# Reviewing an antibody Fv against a Bacillota cupin domain

A histidine on a loop marks this site, where it meets a cluster of aromatic side chains from the antibody's heavy chain. Nearby, a strand carrying a lysine and a valine runs alongside CDR-H3. The target is a cupin domain-containing protein from Bacillota.

Target sequence: MTNPNRNFELFKVEVKPHCEYNSDGHAPKTQEYILVARGELTIQLATGKYVLKEGDSIHFDCYLPHIFINHLDTMLEFTDIIYYL

Starting Fv: VH: EVQLVQSGAEVKKPGASVKVSCEASGYTSTYSEDNWVRQATGQGPEWMGWMFLHSGFPGYAQKFQGRVTLTGDTSISTAYMELSSLRSEDTAVYYCAREPLPVGPDESPEEQLWGRGTLVTVSS VL: DIVMTQSPSILSASVGDRVTITCRASQTIYFLLAWYQQKPAEAPKLLIYKADTLQSGVPSRFSGSGSGTEFTLTISSLQPDDFGIYYCQQDMFFRRNFGQGTKVEIK

In silico complex, binder last:
Amino acid sequence: MTNPNRNFELFKVEVKPHCEYNSDGHAPKTQEYILVARGELTIQLATGKYVLKEGDSIHFDCYLPHIFINHLDTMLEFTDIIYYL
Amino acid sequence: EVQLVQSGAEVKKPGASVKVSCEASGYTSTYSEDNWVRQATGQGPEWMGWMFLHSGFPGYAQKFQGRVTLTGDTSISTAYMELSSLRSEDTAVYYCAREPLPVGPDESPEEQLWGRGTLVTVSS
Amino acid sequence: DIVMTQSPSILSASVGDRVTITCRASQTIYFLLAWYQQKPAEAPKLLIYKADTLQSGVPSRFSGSGSGTEFTLTISSLQPDDFGIYYCQQDMFFRRNFGQGTKVEIK
Repeated sequence: MTNPNRNFELFKVEVKPHCEYNSDGHAPKTQEYILVARGELTIQLATGKYVLKEGDSIHFDCYLPHIFINHLDTMLEFTDIIYYL
Repeated sequence: EVQLVQSGAEVKKPGASVKVSCEASGYTSTYSEDNWVRQATGQGPEWMGWMFLHSGFPGYAQKFQGRVTLTGDTSISTAYMELSSLRSEDTAVYYCAREPLPVGPDESPEEQLWGRGTLVTVSS
Repeated sequence: DIVMTQSPSILSASVGDRVTITCRASQTIYFLLAWYQQKPAEAPKLLIYKADTLQSGVPSRFSGSGSGTEFTLTISSLQPDDFGIYYCQQDMFFRRNFGQGTKVEIK
């Protein structure tokens, strides 16, 4: 769900098995929060590459490139919040 | 100190297959991206493919698609590379490399590990 | 496939010199570039990952920079132990293609 008049955007994201998704980054001073709802997310950030299991969350500066990866045989689902400062 | 221990040198005839193993000497997370790289004498390294050890799911470099098979056994922390339909130009040292992935947002990255290499010689 | 191209192919330098090796990717790889050093009869040794992050145990005279399609490895003061072949490697999209290498020789 996106709305240009809010401080944030909220998405429900699904990533198919063995797929990766690249983000070139967003506008300056944006932050991203992820909560893994189902499956396991591998995320490549400027600070490192991390595995997040179901129920884990992470917060990062999303104006830099980042990559979402589903290494598993099952669907990955996560909530994605992009917050504008 | 964890090391990756590879299987011993092999001599093969053209048309045969070879299977190289890569076993951790101690505990490493099975949440790892395992890569295979080969290098013939006088040439640069050549990436062959990767595998996520935990799931056993592989990805292959285009050049090796159809000839290489990557598998794993999480119970013994071991990755395998099998190369079929061998040719003389497949003579090389074959390396495994393991990139452990931290699990959880608060975990620190672990260092990449390399095996010492396995010489595979293909000759008639 | 993304092609990784290094320059120069051969670099002759004296101990104490500052040396610079460049690597160019055929399309953007963001910051996902690694540098390796290889000595004869040894496996490649990781020096730098994520373009500018020094691997543990690597001397601080090594540094990396760049993003997108152009990257640089710098040795601030060349030591006798530094001659060998240096490779850049793409570390993106489950693909880890290497450059063709740069041989660093002592003059």

All structures here are computed, so every effect on binding is a prediction rather than a measurement. Antibody residues are labelled heavy or light and numbered sequentially along each chain; unlabelled residues belong to the target. Each mutant is compared with the parent, the best design up to that point.

## 1. Heavy Y31F

Heavy Y31, in CDR-H1, hydrogen-bonds to E40 and lies against V51 and K53. If its hydroxyl is removed, predicted binding goes down, and the parent stays. The mutant has no reliable pose, but the hydroxyl's bond to E40 is the likely loss.

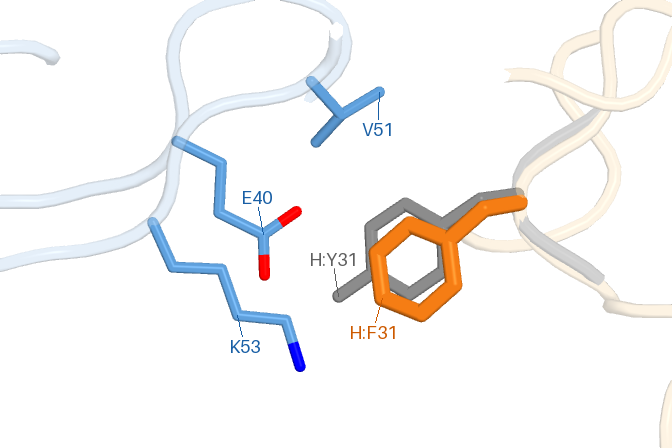
Heavy Y31F beside E40, V51 and K53, with the old side chain gray, the new one orange and target residues blue. Throughout, dashed lines are the polar contacts of just the one model drawn; the text goes by what most predictions agree on, which may be fewer bonds.

## 2. Heavy P105S

Heavy P105, in CDR-H3, rests against L52 and I58. With serine here, the Fv is predicted to bind more tightly, and this mutant becomes the parent. The serine makes no lasting contact, but the pose shifts: heavy F52 reaches T42, heavy S55 engages the H71 side chain, and light Y30 leaves D24. Releasing the proline's backbone constraint may let the loop settle differently.

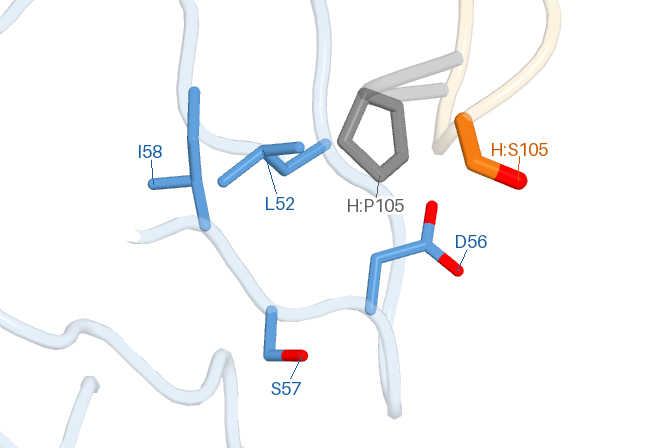
Heavy P105S near L52, D56, S57 and I58.

## 3. Heavy F57Y, heavy G104R, light D91F

Heavy F57 touches H18, I69 and H71, heavy G104 pairs its backbone with V51, and light D91 forms a salt bridge with K49. The expectation is that these substitutions weaken binding greatly, so they are dropped. No dependable pose emerges. Losing the salt bridge and crowding the backbone pairing are both plausible causes.

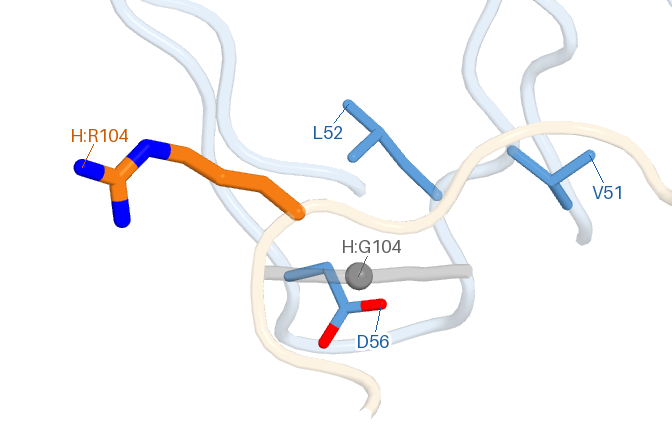
Heavy G104R laid onto the parent's pose, near V51, L52 and D56.

## 4. Heavy E33Y, heavy F57H, light M92Y

Heavy E33 forms a salt bridge with K49, heavy F57 touches H18, I69 and H71, and light M92 meets Q44. Predicted binding with these substitutions improves greatly, making this the parent. Heavy Y33 and heavy H57 both lie against H71 and hydrogen-bond to it, while light Y92 only grazes Q44 and P65. Polar rings probably suit the histidine, which offers both a flat face and hydrogen-bonding nitrogens, though no substitution is isolated.

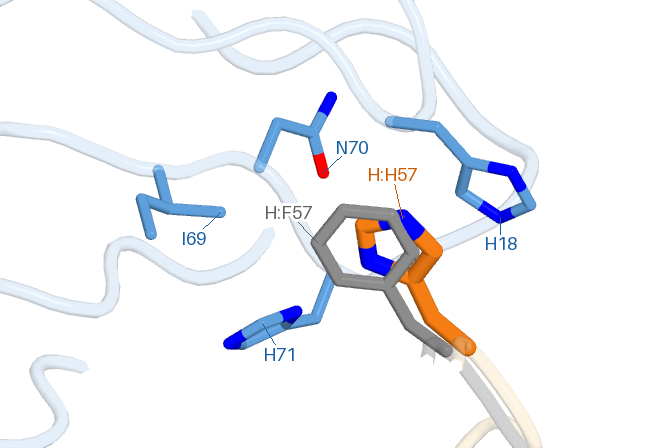
Heavy F57H among H18, I69, N70 and H71.

## 5. Heavy Y33F, light Y30R, light Y92I

Heavy Y33 bonds to H71, light Y30 rests on P65, and light Y92 skims Q44 and P65. If all three are replaced, predicted binding falls steeply, and the parent is kept. The mutant cannot be placed with confidence. Phenylalanine lacks the hydroxyl that bonds to H71, but the arginine or isoleucine may also contribute.

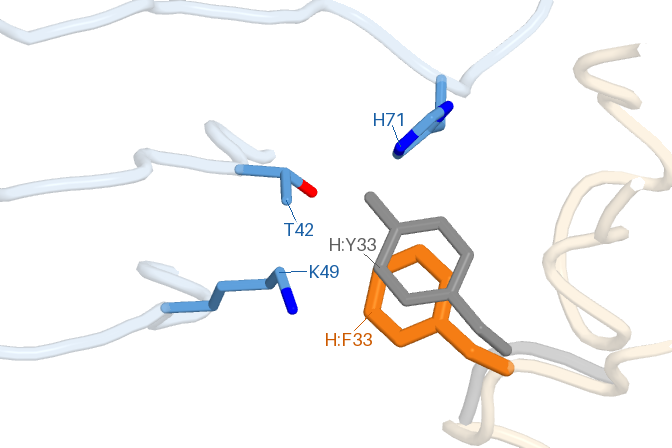
Heavy Y33F laid onto the parent's pose, near T42, K49 and H71.

## 6. Heavy F52L

Heavy F52, in CDR-H2, spans V51 and H71. With leucine, the Fv is predicted to bind far more loosely, so phenylalanine stays. Leucine keeps H71 but misses V51, and heavy S55 and heavy H57 lose their hydrogen bonds to H71. New bonds to E40 and H18 do not compensate. The ring seems to bridge strand and loop while positioning its neighbors.

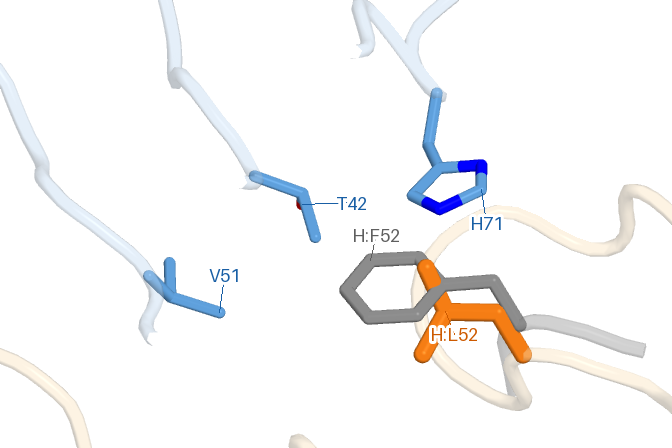
Heavy F52L near T42, V51 and H71.

## 7. Heavy V103A, light L32I

Heavy V103 touches V51 and K53, while light L32 brushes Q44, L45 and A46. The expectation is that this pair leaves binding about unchanged, and the parent stands. The alanine still reaches V51, and the isoleucine sits against A46. Both positions appear to tolerate modest changes in nonpolar shape.

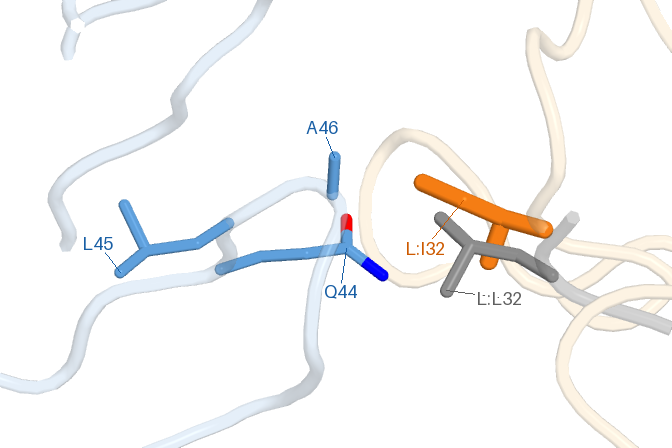
Light L32I beside Q44, L45 and A46.

## 8. Light Y92V

Light Y92, in CDR-L3, makes only glancing contact with Q44 and P65. Predicted binding with valine holds, and the parent is retained. Valine just brushes Q44. The ring thus seems dispensable, which suggests that the heavy substitutions mattered more in mutant 4.

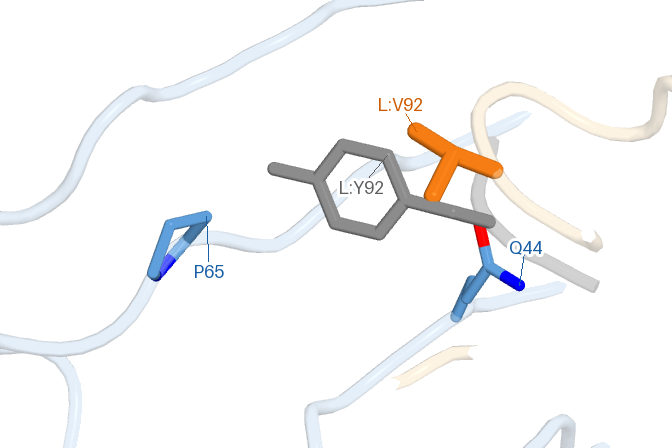
Light Y92V near Q44 and P65.

## 9. Light Y30H, light D91N

Light Y30 rests on P65, and light D91 combines a salt bridge to K49 with a backbone hydrogen bond to Q44. If both substitutions are made, predicted binding goes down, and neither is kept. The histidine retains P65 and adds A46, while the asparagine makes only a backbone-mediated bond with K49. The missing charge pair is the likelier cause.

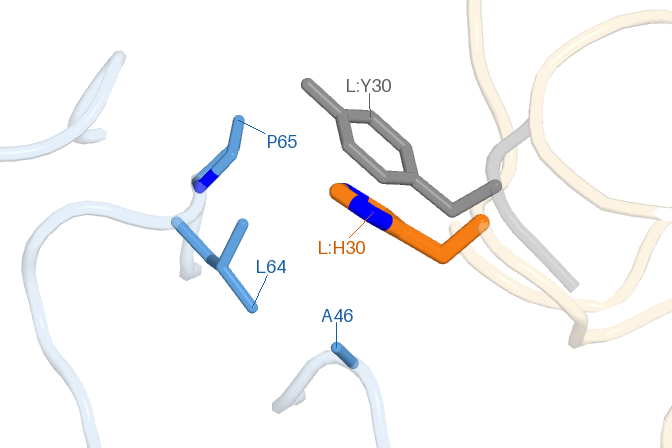
Light Y30H near A46, L64 and P65.

## 10. Heavy P102N, light F94L

Heavy P102 touches Y50 and pairs its backbone with V51; light F94 contacts Q44, K49, I67 and I69. This mutant is predicted to bind more tightly and becomes the parent. Heavy N102 adds bonds to the backbone of K49, and light L94 keeps just the isoleucines. Unlike proline, asparagine has a backbone NH to offer the strand, a plausible benefit, although the leucine may share the credit.

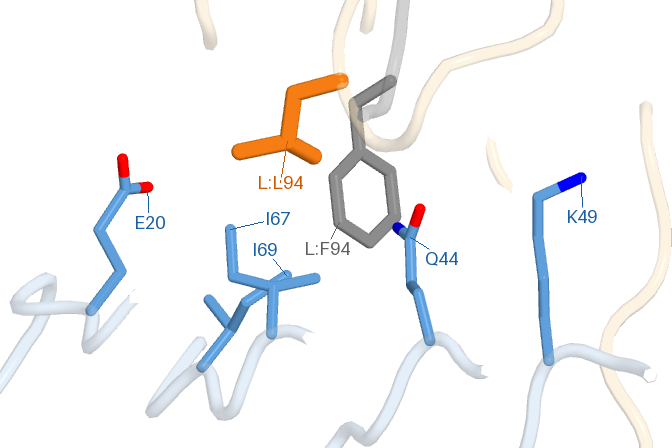
Light F94L among E20, Q44, K49, I67 and I69.

## 11. Heavy N102E, light L94N

Heavy N102 bonds along K49 and V51, and light L94 lies against I67 and I69. The expectation is that these substitutions weaken binding, so the parent stays. Glutamate preserves the backbone pairing but loses the side-chain bond to the K49 backbone. Light N94 trades the isoleucines for a hydrogen bond to E20. Either loss could explain the decline.

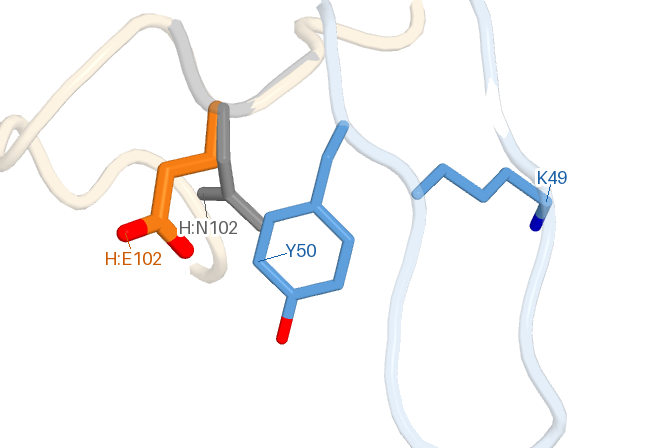
Heavy N102E beside K49 and Y50.

## 12. Heavy Y31L, heavy L101F, light Y30F

Heavy Y31 bonds to E40 and touches V51 and K53, heavy L101 meets V51, and light Y30 meets P65. Predicted binding with these substitutions worsens sharply, and they are discarded. Heavy F101 spreads across T42, Q44 and K49 through V51, and light F30 adds D24, but heavy L31 keeps only V51. Losing the E40 bond fits mutant 1, and the larger heavy F101 may also crowd the strand.

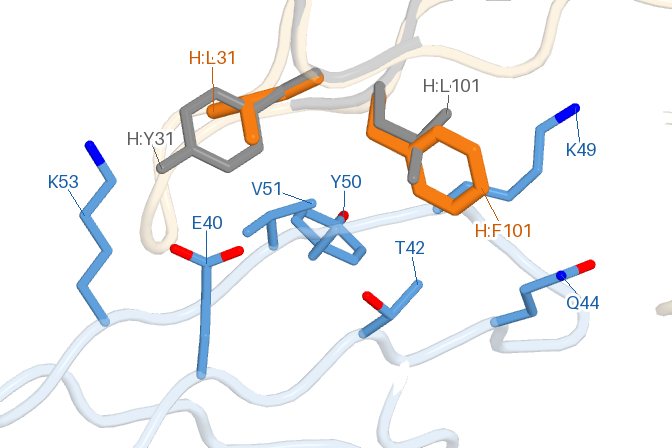
Heavy L101F and Y31L near E40, T42, Q44, K49, Y50, V51 and K53.

## 13. Heavy F52Q, heavy S55I, light K50Y

Heavy F52 spans V51 and H71, heavy S55 bonds to the H71 backbone, and light K50 bonds to the T47 backbone. If these are replaced, predicted binding drops steeply, and the parent remains. Glutamine bonds to H71 but leaves V51. Isoleucine and tyrosine make surface contact in place of the bonds to the target backbone, and heavy Y31 loses E40. These losses probably add up.

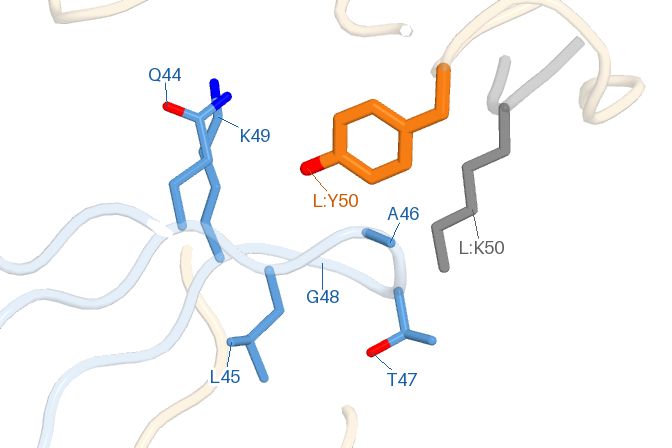
Light K50Y beside the stretch from Q44 to K49.

## 14. Heavy F52N, light F31M

Heavy F52 touches V51 and H71, and light F31 rests against A46. This mutant is predicted to bind more loosely and is set aside. Asparagine keeps only H71, methionine skims A46 and L64, and heavy Y31 loses E40. Again, a smaller residue at heavy 52 seems unable to reach V51.

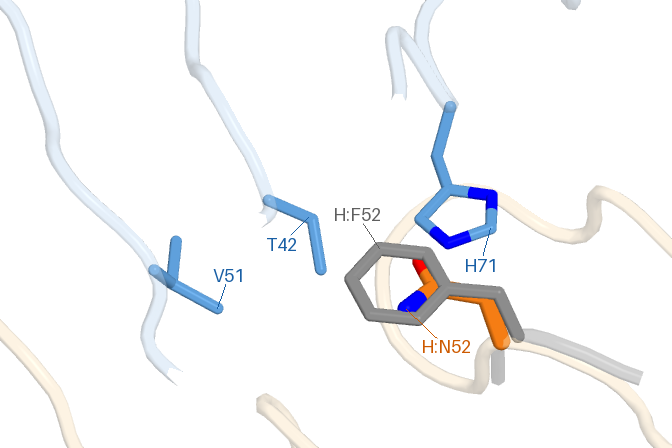
Heavy F52N near T42, V51 and H71.

## 15. Heavy H57K, heavy G104K

Heavy H57 touches H18 and bonds to H71, while heavy G104 pairs with the V51 backbone. The expectation is that these lysines weaken binding greatly, so neither is kept. Heavy K57 retains only H18, and heavy K104 loses the pairing, merely brushing V51 and D56. A long side chain may prevent the close approach that glycine allows, though losing the H71 bond could matter as much.

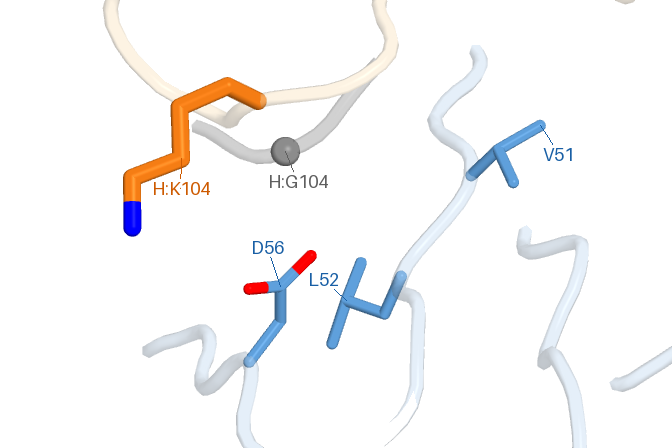
Heavy G104K near V51, L52 and D56.

## 16. Heavy Y33I, heavy W50H, light F31W

Heavy Y33 bonds to Q44 and H71, heavy W50 lies against H71, and light F31 meets A46. Predicted binding with these substitutions worsens, and the parent stays. The pose shifts, and neither new heavy residue keeps a stable contact. Light W31 covers Q44, L45, A46 and P65, apparently too little to offset the rings lost around H71.

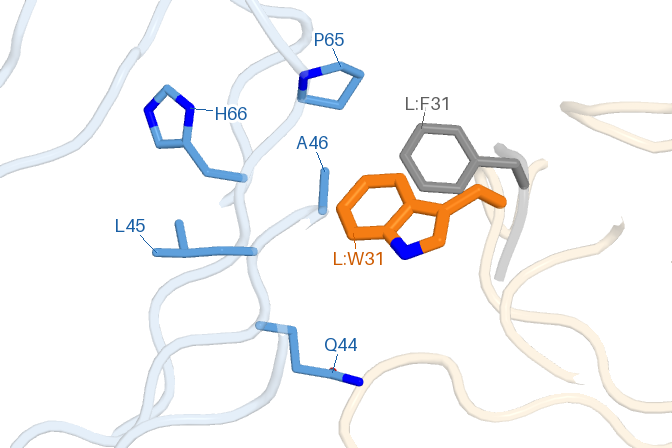
Light F31W near Q44, L45, A46, P65 and H66, with the parent laid onto the new pose.

## 17. Heavy F52L, heavy G104R, heavy S105A

Heavy F52 spans V51 and H71, heavy G104 pairs with V51, and heavy S105 grazes Y50. If all three change, predicted binding falls sharply, and the mutant is dropped. Alanine reaches I58, but leucine and arginine both lose V51. The leucine was costly alone, so the arginine's share is uncertain.

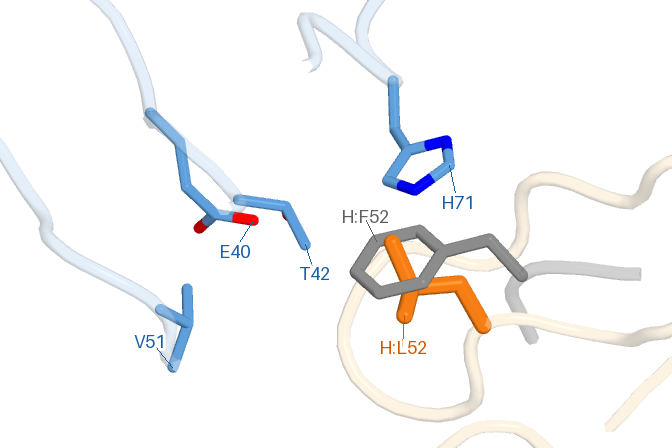
Heavy F52L near E40, T42, V51 and H71.

## 18. Heavy Y33R, heavy S55E, light L94G

Heavy Y33 bonds to Q44 and H71, heavy S55 bonds to the H71 backbone, and light L94 covers I67 and I69. This mutant is predicted to bind far more loosely and is not kept. With no trustworthy pose, the cause is unresolved, though it puts charges beside H71 and removes the side chain covering the isoleucines.

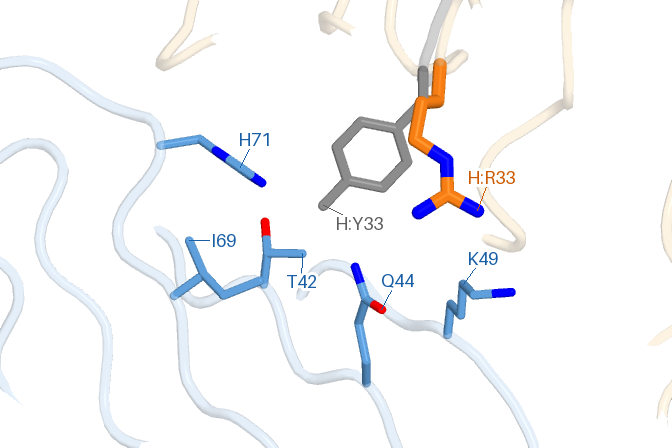
Heavy Y33R laid onto the parent's pose, near T42, Q44, K49, I69 and H71.

## The resulting design

Mutant 10 is the best overall, carrying heavy E33Y, F57H, P102N and P105S with light M92Y and F94L. Its modelled interface is confident, and it is predicted to bind far better than the starting Fv.

Final Fv: VH: EVQLVQSGAEVKKPGASVKVSCEASGYTSTYSYDNWVRQATGQGPEWMGWMFLHSGHPGYAQKFQGRVTLTGDTSISTAYMELSSLRSEDTAVYYCAREPLNVGSDESPEEQLWGRGTLVTVSS VL: DIVMTQSPSILSASVGDRVTITCRASQTIYFLLAWYQQKPAEAPKLLIYKADTLQSGVPSRFSGSGSGTEFTLTISSLQPDDFGIYYCQQDYFLRRNFGQGTKVEIK

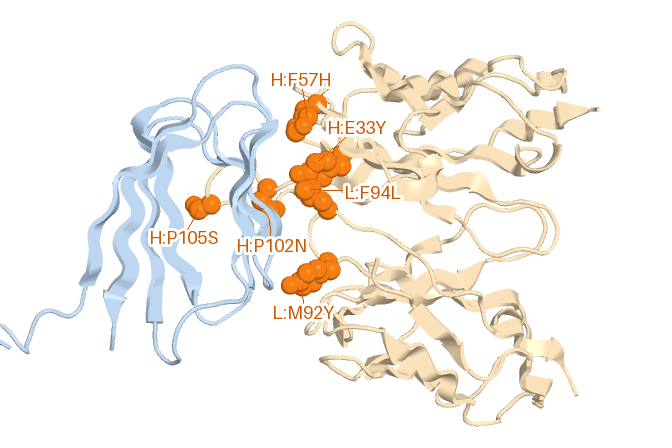
The final complex, with the target pale blue, the Fv pale orange and side chains that differ from the start as orange spheres.

## What this target wants

The predictions favor rings around H71: tyrosine at heavy 33 and histidine at heavy 57 for hydrogen bonding, tryptophan at heavy 50, and phenylalanine at heavy 52 to reach V51 as well. Heavy S55 adds a bond to that loop's backbone, and heavy Y31 appears to need its hydroxyl for E40.

Along the K49–V51 strand, they favor backbone pairing through heavy N102 and G104, with serine rather than proline at heavy 105. K49 is met by the acids heavy E99 and light D91, and I67 and I69 by a nonpolar residue at light 94. Light 92 looks tolerant, as do heavy 103 and light 32 for conservative changes.

The predictions disfavor losing the ring at heavy 52 or the hydroxyl at heavy 31. On evidence from combined substitutions only, they also disfavor long basic residues at heavy 104, replacing heavy Y33, and neutralizing light D91. Broader surface contact did not make up for these kinds of losses in the modelled mutants.